# Mutating a nanobody against a YgiT-type zinc finger protein

The target is a YgiT-type zinc finger protein from Chloroflexota.

Target sequence: MAMAKCPTCGAVHGAWRQEEPQQVIPMLQKMLGLPPFLERVTCGVCGSTLCTKNLLPPDSPVPSLREQQGLAPLAPQVA

Starting nanobody, numbered sequentially along the chain: DVQLQESGGGSVQAGGSLTLSCTASGLISSILAMGWYRQAPGKERELIATILNYVNTDYKDSVQGRFIITRDNTGDNTKSTVTLQMNRLKPEDTAVYYCNTIDRRNLRQTWGQGTRVTVSS

Folding the sequences together gives this model.
Amino acid sequence: MAMAKCPTCGAVHGAWRQEEPQQVIPMLQKMLGLPPFLERVTCGVCGSTLCTKNLLPPDSPVPSLREQQGLAPLAPQVA
Amino acid sequence: DVQLQESGGGSVQAGGSLTLSCTASGLISSILAMGWYRQAPGKERELIATILNYVNTDYKDSVQGRFIITRDNTGDNTKSTVTLQMNRLKPEDTAVYYCNTIDRRNLRQTWGQGTRVTVSS
């Protein structure tokens, strides 16, 4: 699986589990120009479920929610 | 992740006004949008007002111009409050009103327990 930074916990890893797509309510489709369904994955480090479009590049400077709260990103077991 | 507490419901005569409040606590930085749904007896729950990122609003046609949704996060990063100002109320507005949040990461919804609004003619 491709390496990505988790937007929830900040861990950079390739341990993503594919989930059933998320149905997008019509209001958000209208307001944000989103499609009716978005692909989802679950982070293998923190268990957070995320729309795939919201995964961050491995070297992304964008802070995860954990970092926004002043906490260090989680450190996965790296091979 | 987010817990919701609703308040402000009650009874009012047609033409009157009410203000509903909903306070979100917990991981409020995950909130993309907050909104209000309502469910009248024997009917399906319907979305009536949404606020995206504190400023972008959308309303169901039947409440447009009468209801105003606002959201604040002033002073306290652990809580965020959305308010529904309901003006020129009609008996048709009688329903249980539910506060709702949408998570920015996965677009899942979280619901309040509901507050009853009764508008008598």

All structures and binding effects here are model predictions, not experimental results.

## Trial 1: N106Y/Q109W

In the binder's CDR3, N106 hydrogen-bonds to the backbone of target T49 and rests against target L50, while Q109 only grazes target I25.

Making both aromatic is predicted to be very harmful, so the starting sequence remains the working design. The variant has no reliable placement on the target. One possibility is that tyrosine is too bulky to sit against the target strand as asparagine does.

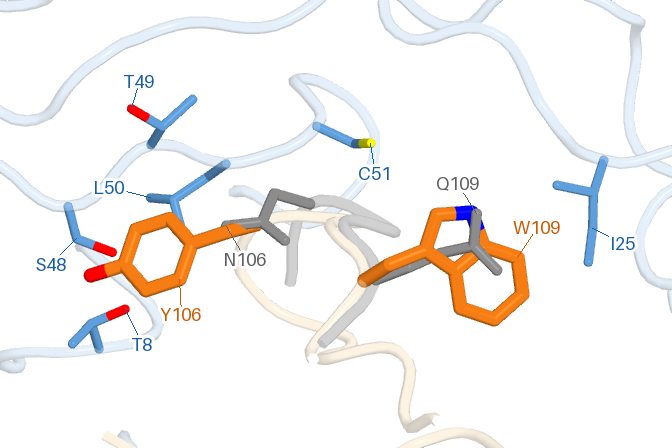
N106Y/Q109W overlaid on the earlier pose near target I25, T49 and L50, with old side chains gray, new ones orange and target residues blue. In every panel, a dashed line is a polar contact in that particular model; some don't hold up in repeat predictions, and the text doesn't count them.

## Trial 2: S29Y/R104I

S29 in CDR1 brushes target L65 and Q68, and R104 in CDR3 hydrogen-bonds through its backbone to target N54.

The pair is predicted to be harmful and is dropped. No dependable pose emerges, and since isoleucine could in principle make the same backbone bond, the contacts offer no clear explanation.

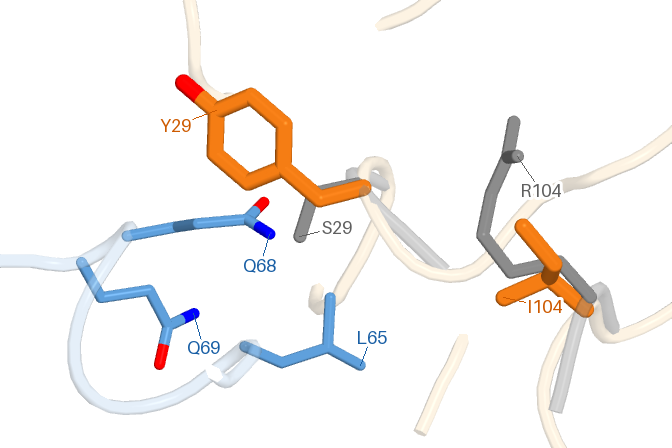
S29Y/R104I overlaid on the earlier pose, with target L65, Q68 and Q69.

## Trial 3: L52V/D58F

In CDR2, L52 lies against the target's helical residues M31 and L32. Binder D58 touches target M27 and M31 and forms a salt bridge with target K30.

These mutations are predicted to be harmful and are not kept. The new contacts are uncertain. Phenylalanine cannot form a salt bridge, which may matter, but its effect cannot be separated from the valine's.

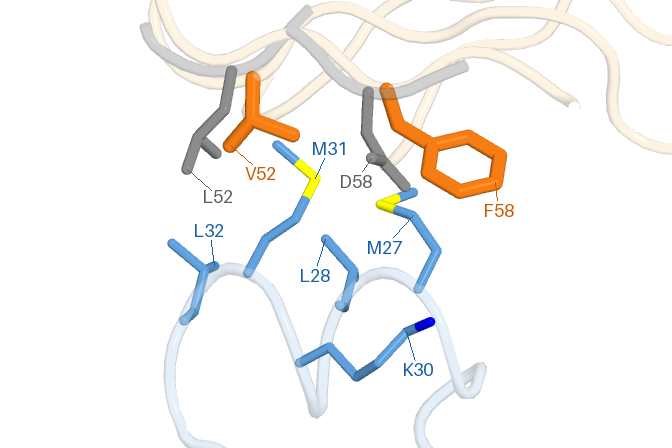
L52V/D58F beside target M27, K30, M31 and L32.

## Trial 4: I102Y/R105N

I102 in CDR3 sits against target I25 and L28. Binder R105 hydrogen-bonds to target T8, leans on target L50 and L65, and uses its backbone to bond with target N54 and the backbone of target C51.

The change is predicted to be strongly harmful, leaving the working design as it was. There is no trustworthy pose, but asparagine plausibly lacks arginine's reach, and tyrosine may crowd an aliphatic patch.

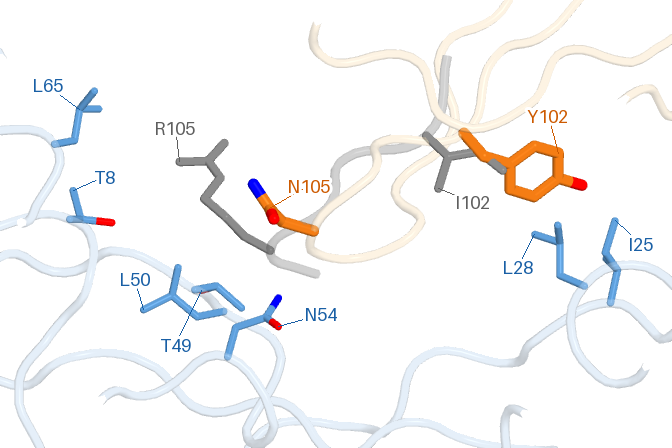
I102Y/R105N with target T8, I25, L28, L50 and L65.

## Trial 5: R104S/R105F

Both of these CDR3 arginines bond to target N54 through their backbones, and R105 also reaches target T8, L50, C51 and L65.

Replacing them is predicted to be harmful, so both stay. The variant's position is unresolved. Phenylalanine offers hydrophobic surface but no hydrogen-bonding group for target T8, which could contribute.

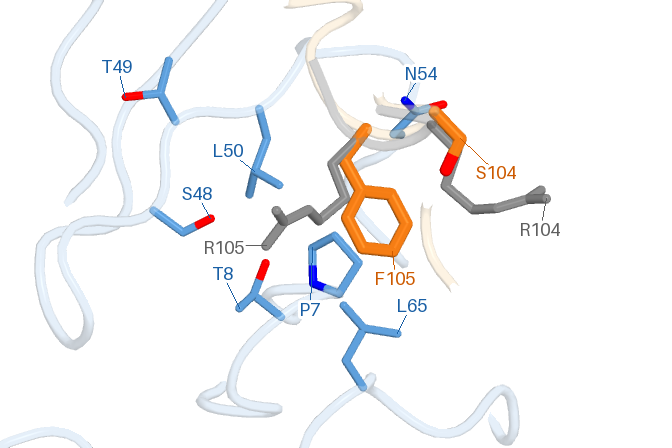
R104S/R105F among target T8, L50, N54 and L65.

## Trial 6: S30G/L107M

S30 in CDR1 makes glancing contact with target L65, while L107 in CDR3 nestles against target V24 and C51.

This combination is predicted to be harmful and is set aside. No reliable complex is available to inspect. Glycine loosens the backbone and methionine is more flexible than leucine, so the loops may be less well organized for binding.

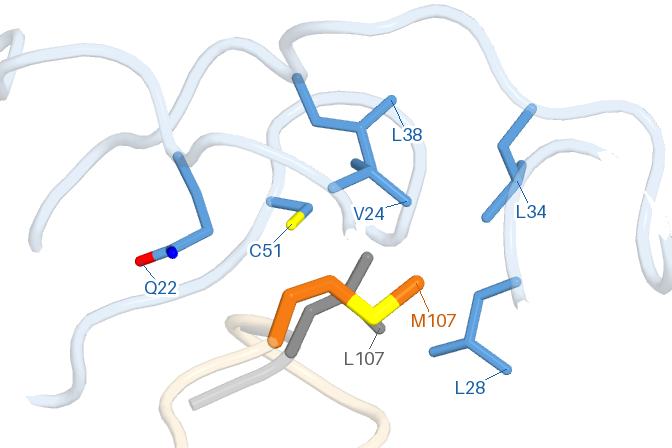
L107M near target V24, L28 and C51.

## Trial 7: N56I/D58Q

N56 in CDR2 just reaches target M31. Nearby, binder D58 pairs with target K30 and touches target M27 and M31.

The mutations are predicted to be very harmful, and neither is kept. Removing the charge opposite target K30 is a possible cause, though the pose is too uncertain to confirm it.

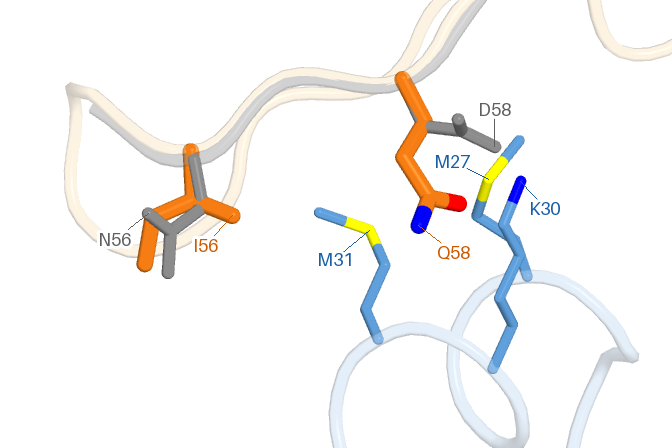
N56I/D58Q overlaid on the earlier pose beside target M27, K30 and M31.

## Trial 8: L27W/R108E

L27 in CDR1 skims target L65 and Q69. R108 in CDR3 holds its positive charge close to another, that of target R40.

The pair is predicted to be helpful, and this variant becomes the working design. Binder W27 now packs against target L65 and Q69, while E108 lightly touches target Q22, R40 and T49. The larger ring probably covers the helix better, and glutamate should relieve the charge repulsion. Either or both could account for the gain.

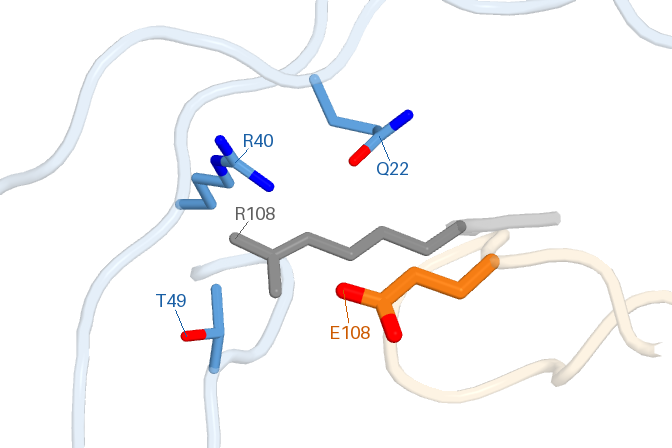
R108E with target Q22, R40 and T49.

## Trial 9: L52N/N106H

Binder L52 covers target M31 and L32, and binder N106 bonds to the target T49 backbone while touching target L50.

This change is predicted to be very harmful and is discarded. With no settled pose, the reasons are tentative: asparagine is a polar partner for a greasy helix face, and histidine may not reproduce the bond to the strand.

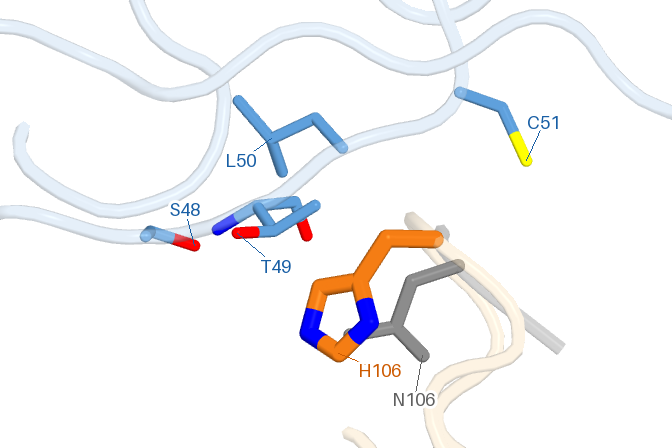
N106H beside target S48, T49, L50 and C51.

## Trial 10: L32F/D58S

The binder's L32, in CDR1, contacts the target's L28 and L32. In the working design, binder D58 now only grazes target M27 and M31.

Together the mutations are predicted to be strongly harmful, and both are dropped. Binder F32 touches the same leucines, while S58 has no lasting contact with the target. Such modest changes in contact do not explain so large a setback.

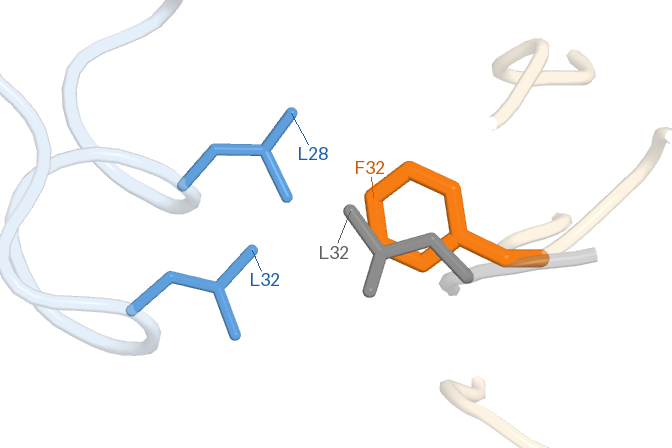
Binder L32F against target L28 and L32.

## Trial 11: N56M/N106Q

Binder N56 now rests on target M31, and binder N106 retains its contacts with target T49 and L50.

The result is predicted to be very harmful, so the working design stands. The variant cannot be placed with confidence. Glutamine keeps the amide but adds a carbon, which hints that length matters at position 106, although N56M may share the blame.

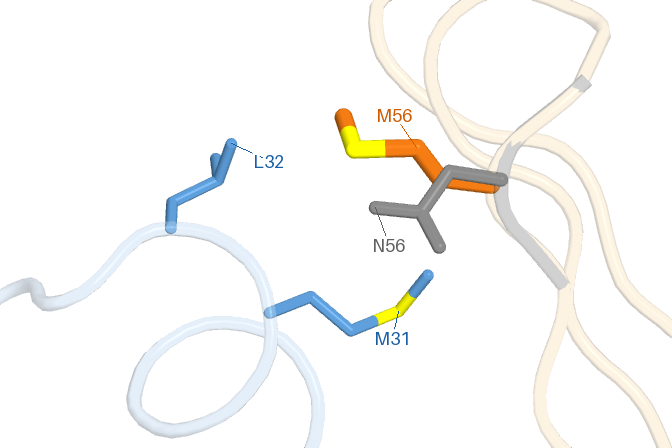
N56M overlaid on the earlier pose near target M31 and L32.

## Trial 12: T57M/N106M

T57 in CDR2 has no consistent target contact, whereas binder N106 is hydrogen-bonded to the target T49 backbone.

The two methionines are predicted to be very harmful and are rejected. No reliable pose is found, but methionine's side chain cannot donate asparagine's hydrogen bond. Four different replacements of N106 have now accompanied large losses, suggesting a specific need for asparagine, though none was tested alone.

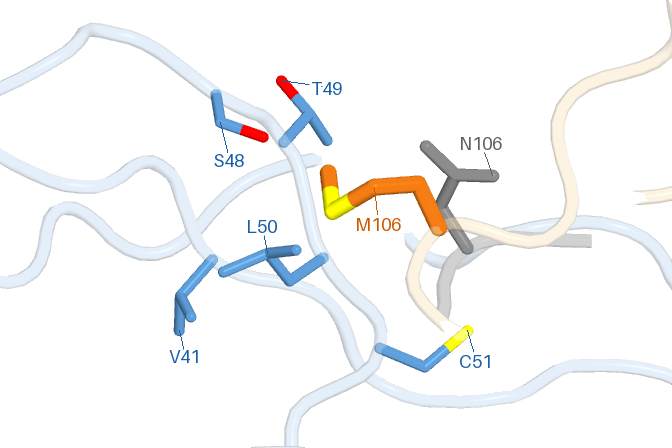
N106M overlaid on the earlier pose beside target S48, T49 and L50.

## Trial 13: T50F/R105K

T50 in CDR2 touches target M27. Binder R105 hydrogen-bonds to target T8, lies on target L50 and makes backbone bonds to target C51 and N54.

The pair is predicted to be harmful and is not carried forward. Binder F50 spreads across target I25, M27, L28 and M31. K105 keeps the backbone bonds and contacts target P7, T8, L50 and L65, but loses the hydrogen bond to T8. That loss may outweigh the added packing, or the ring may crowd the helix.

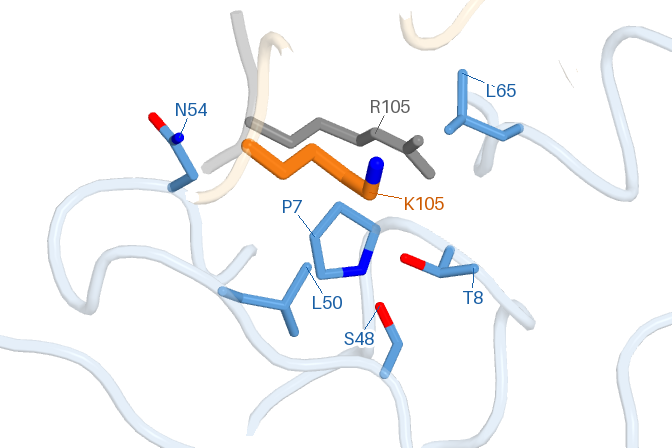
R105K among target P7, T8, L50, N54 and L65.

## Trial 14: L52W/N56A

Binder L52 and N56 both lie against target M31, and L52 also meets target L32.

These mutations are predicted to be very harmful, and the working design is unchanged. The new contacts are unknown. Tryptophan may be too large for the space against the helix, with alanine's contribution unclear.

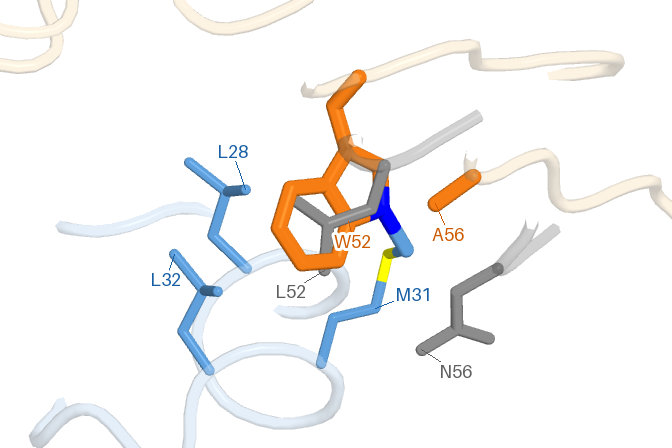
L52W/N56A with target L28, M31 and L32.

## Trial 15: T50A/N56P

In CDR2, T50 sits on target M27 and N56 on target M31.

The change is predicted to be helpful, and both mutations join the working design. Binder A50 only brushes target M27, and P56 makes no persistent contact, so the contacts do not explain the gain. Proline might hold CDR2 in a favorable shape, or alanine might give the helix room to settle.

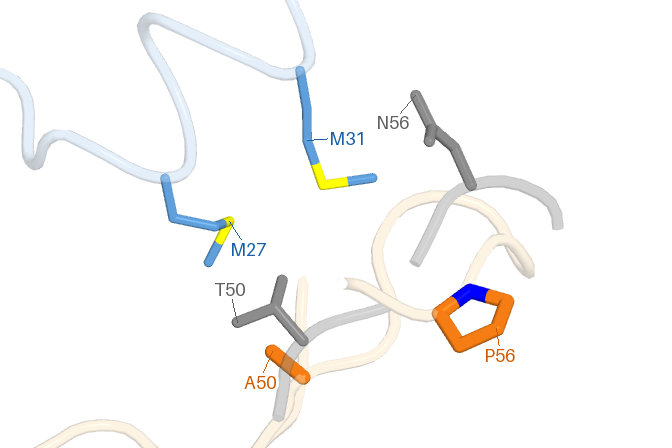
T50A/N56P beside target M27 and M31.

## Trial 16: A50Y/R105M

Binder A50 is in light contact with target M27. Binder R105 bonds to target T8, C51 and N54 and rests against target L50 and L65.

This combination is predicted to be harmful and is dropped. Binder Y50 reaches target I25 and M27. M105 keeps the backbone bonds and touches target P7, L50 and L65, but the T8 bond disappears. Elsewhere, binder I102 loses target I25, and binder L107 loses target L28. As in trial 13, the likely costs are bulk at position 50, the missing hydrogen bond, or both.

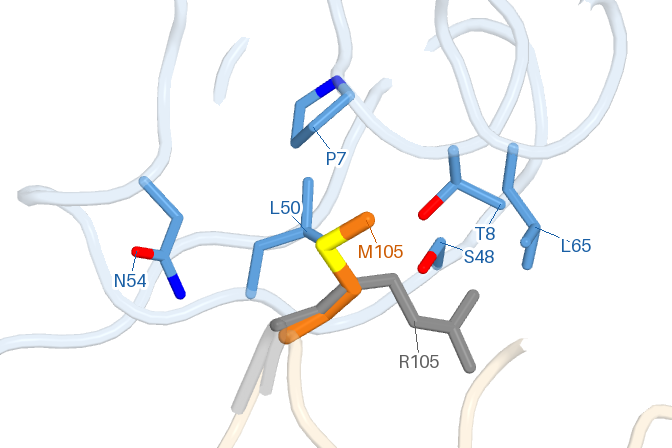
R105M among target P7, T8, L50, N54 and L65.

## Trial 17: S29N/L52V

Binder S29 skims target L65 and Q68, while binder L52 covers target M31 and L32.

The pair is predicted to be helpful and enters the working design. Binder N29 hydrogen-bonds to target Q68, and V52 contacts target M27 and L28 as well as M31 and L32. The binder's L32 also gains contact with the target's L32. Asparagine's extra reach may secure one helix while the compact valine lets the other approach. L52V also appeared in trial 3, which casts suspicion on D58F there, although the surrounding sequence differed.

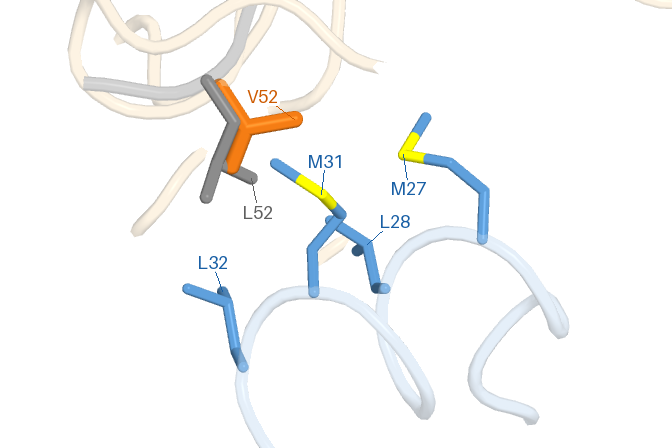
L52V against target M27, L28, M31 and L32.

## The resulting design

The best design overall comes from trial 17 and carries L27W/S29N/T50A/L52V/N56P/R108E. Together these mutations are predicted to be very helpful relative to the start, and the interface is modelled with confidence.

Final sequence: DVQLQESGGGSVQAGGSLTLSCTASGWINSILAMGWYRQAPGKERELIAAIVNYVPTDYKDSVQGRFIITRDNTGDNTKSTVTLQMNRLKPEDTAVYYCNTIDRRNLEQTWGQGTRVTVSS

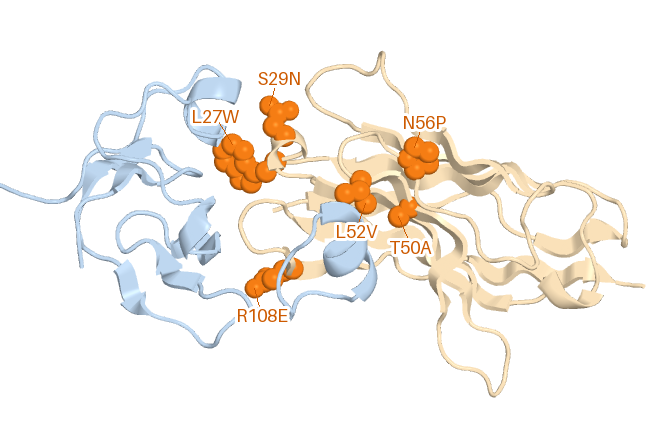
The final complex, with the target pale blue, the binder pale orange and side chains that differ from the start as orange spheres.

## What this target wants from a binder

The predictions favor a CDR3 that preserves its hydrogen bonds around the target's S48 to C51 strand. Arginine suits binder position 105, where it bonds to target T8 and S48 in the final design while its backbone holds target C51 and N54. Asparagine suits position 106, opposite the target T49 backbone. At position 108 they favor glutamate, which ends up in a salt bridge with target R40.

Around the target's hydrophobic M27, L28, M31 and L32, they favor aliphatic side chains: binder L32, L47, V52, V55, I102 and L107, supported by T57. A small alanine at position 50 and proline at 56 accompany them. The target's L65 to Q69 helix accommodates a large ring at binder position 27 and a hydrogen-bonding amide at 29.

The predictions argue against replacing binder R105 or N106, placing positive charge beside target R40, or putting aromatic rings at binder positions 32, 50, 52 and 102. They also favor keeping binder D58, although its early salt bridge does not persist. Because every trial changes two residues, these preferences for individual positions remain inferences.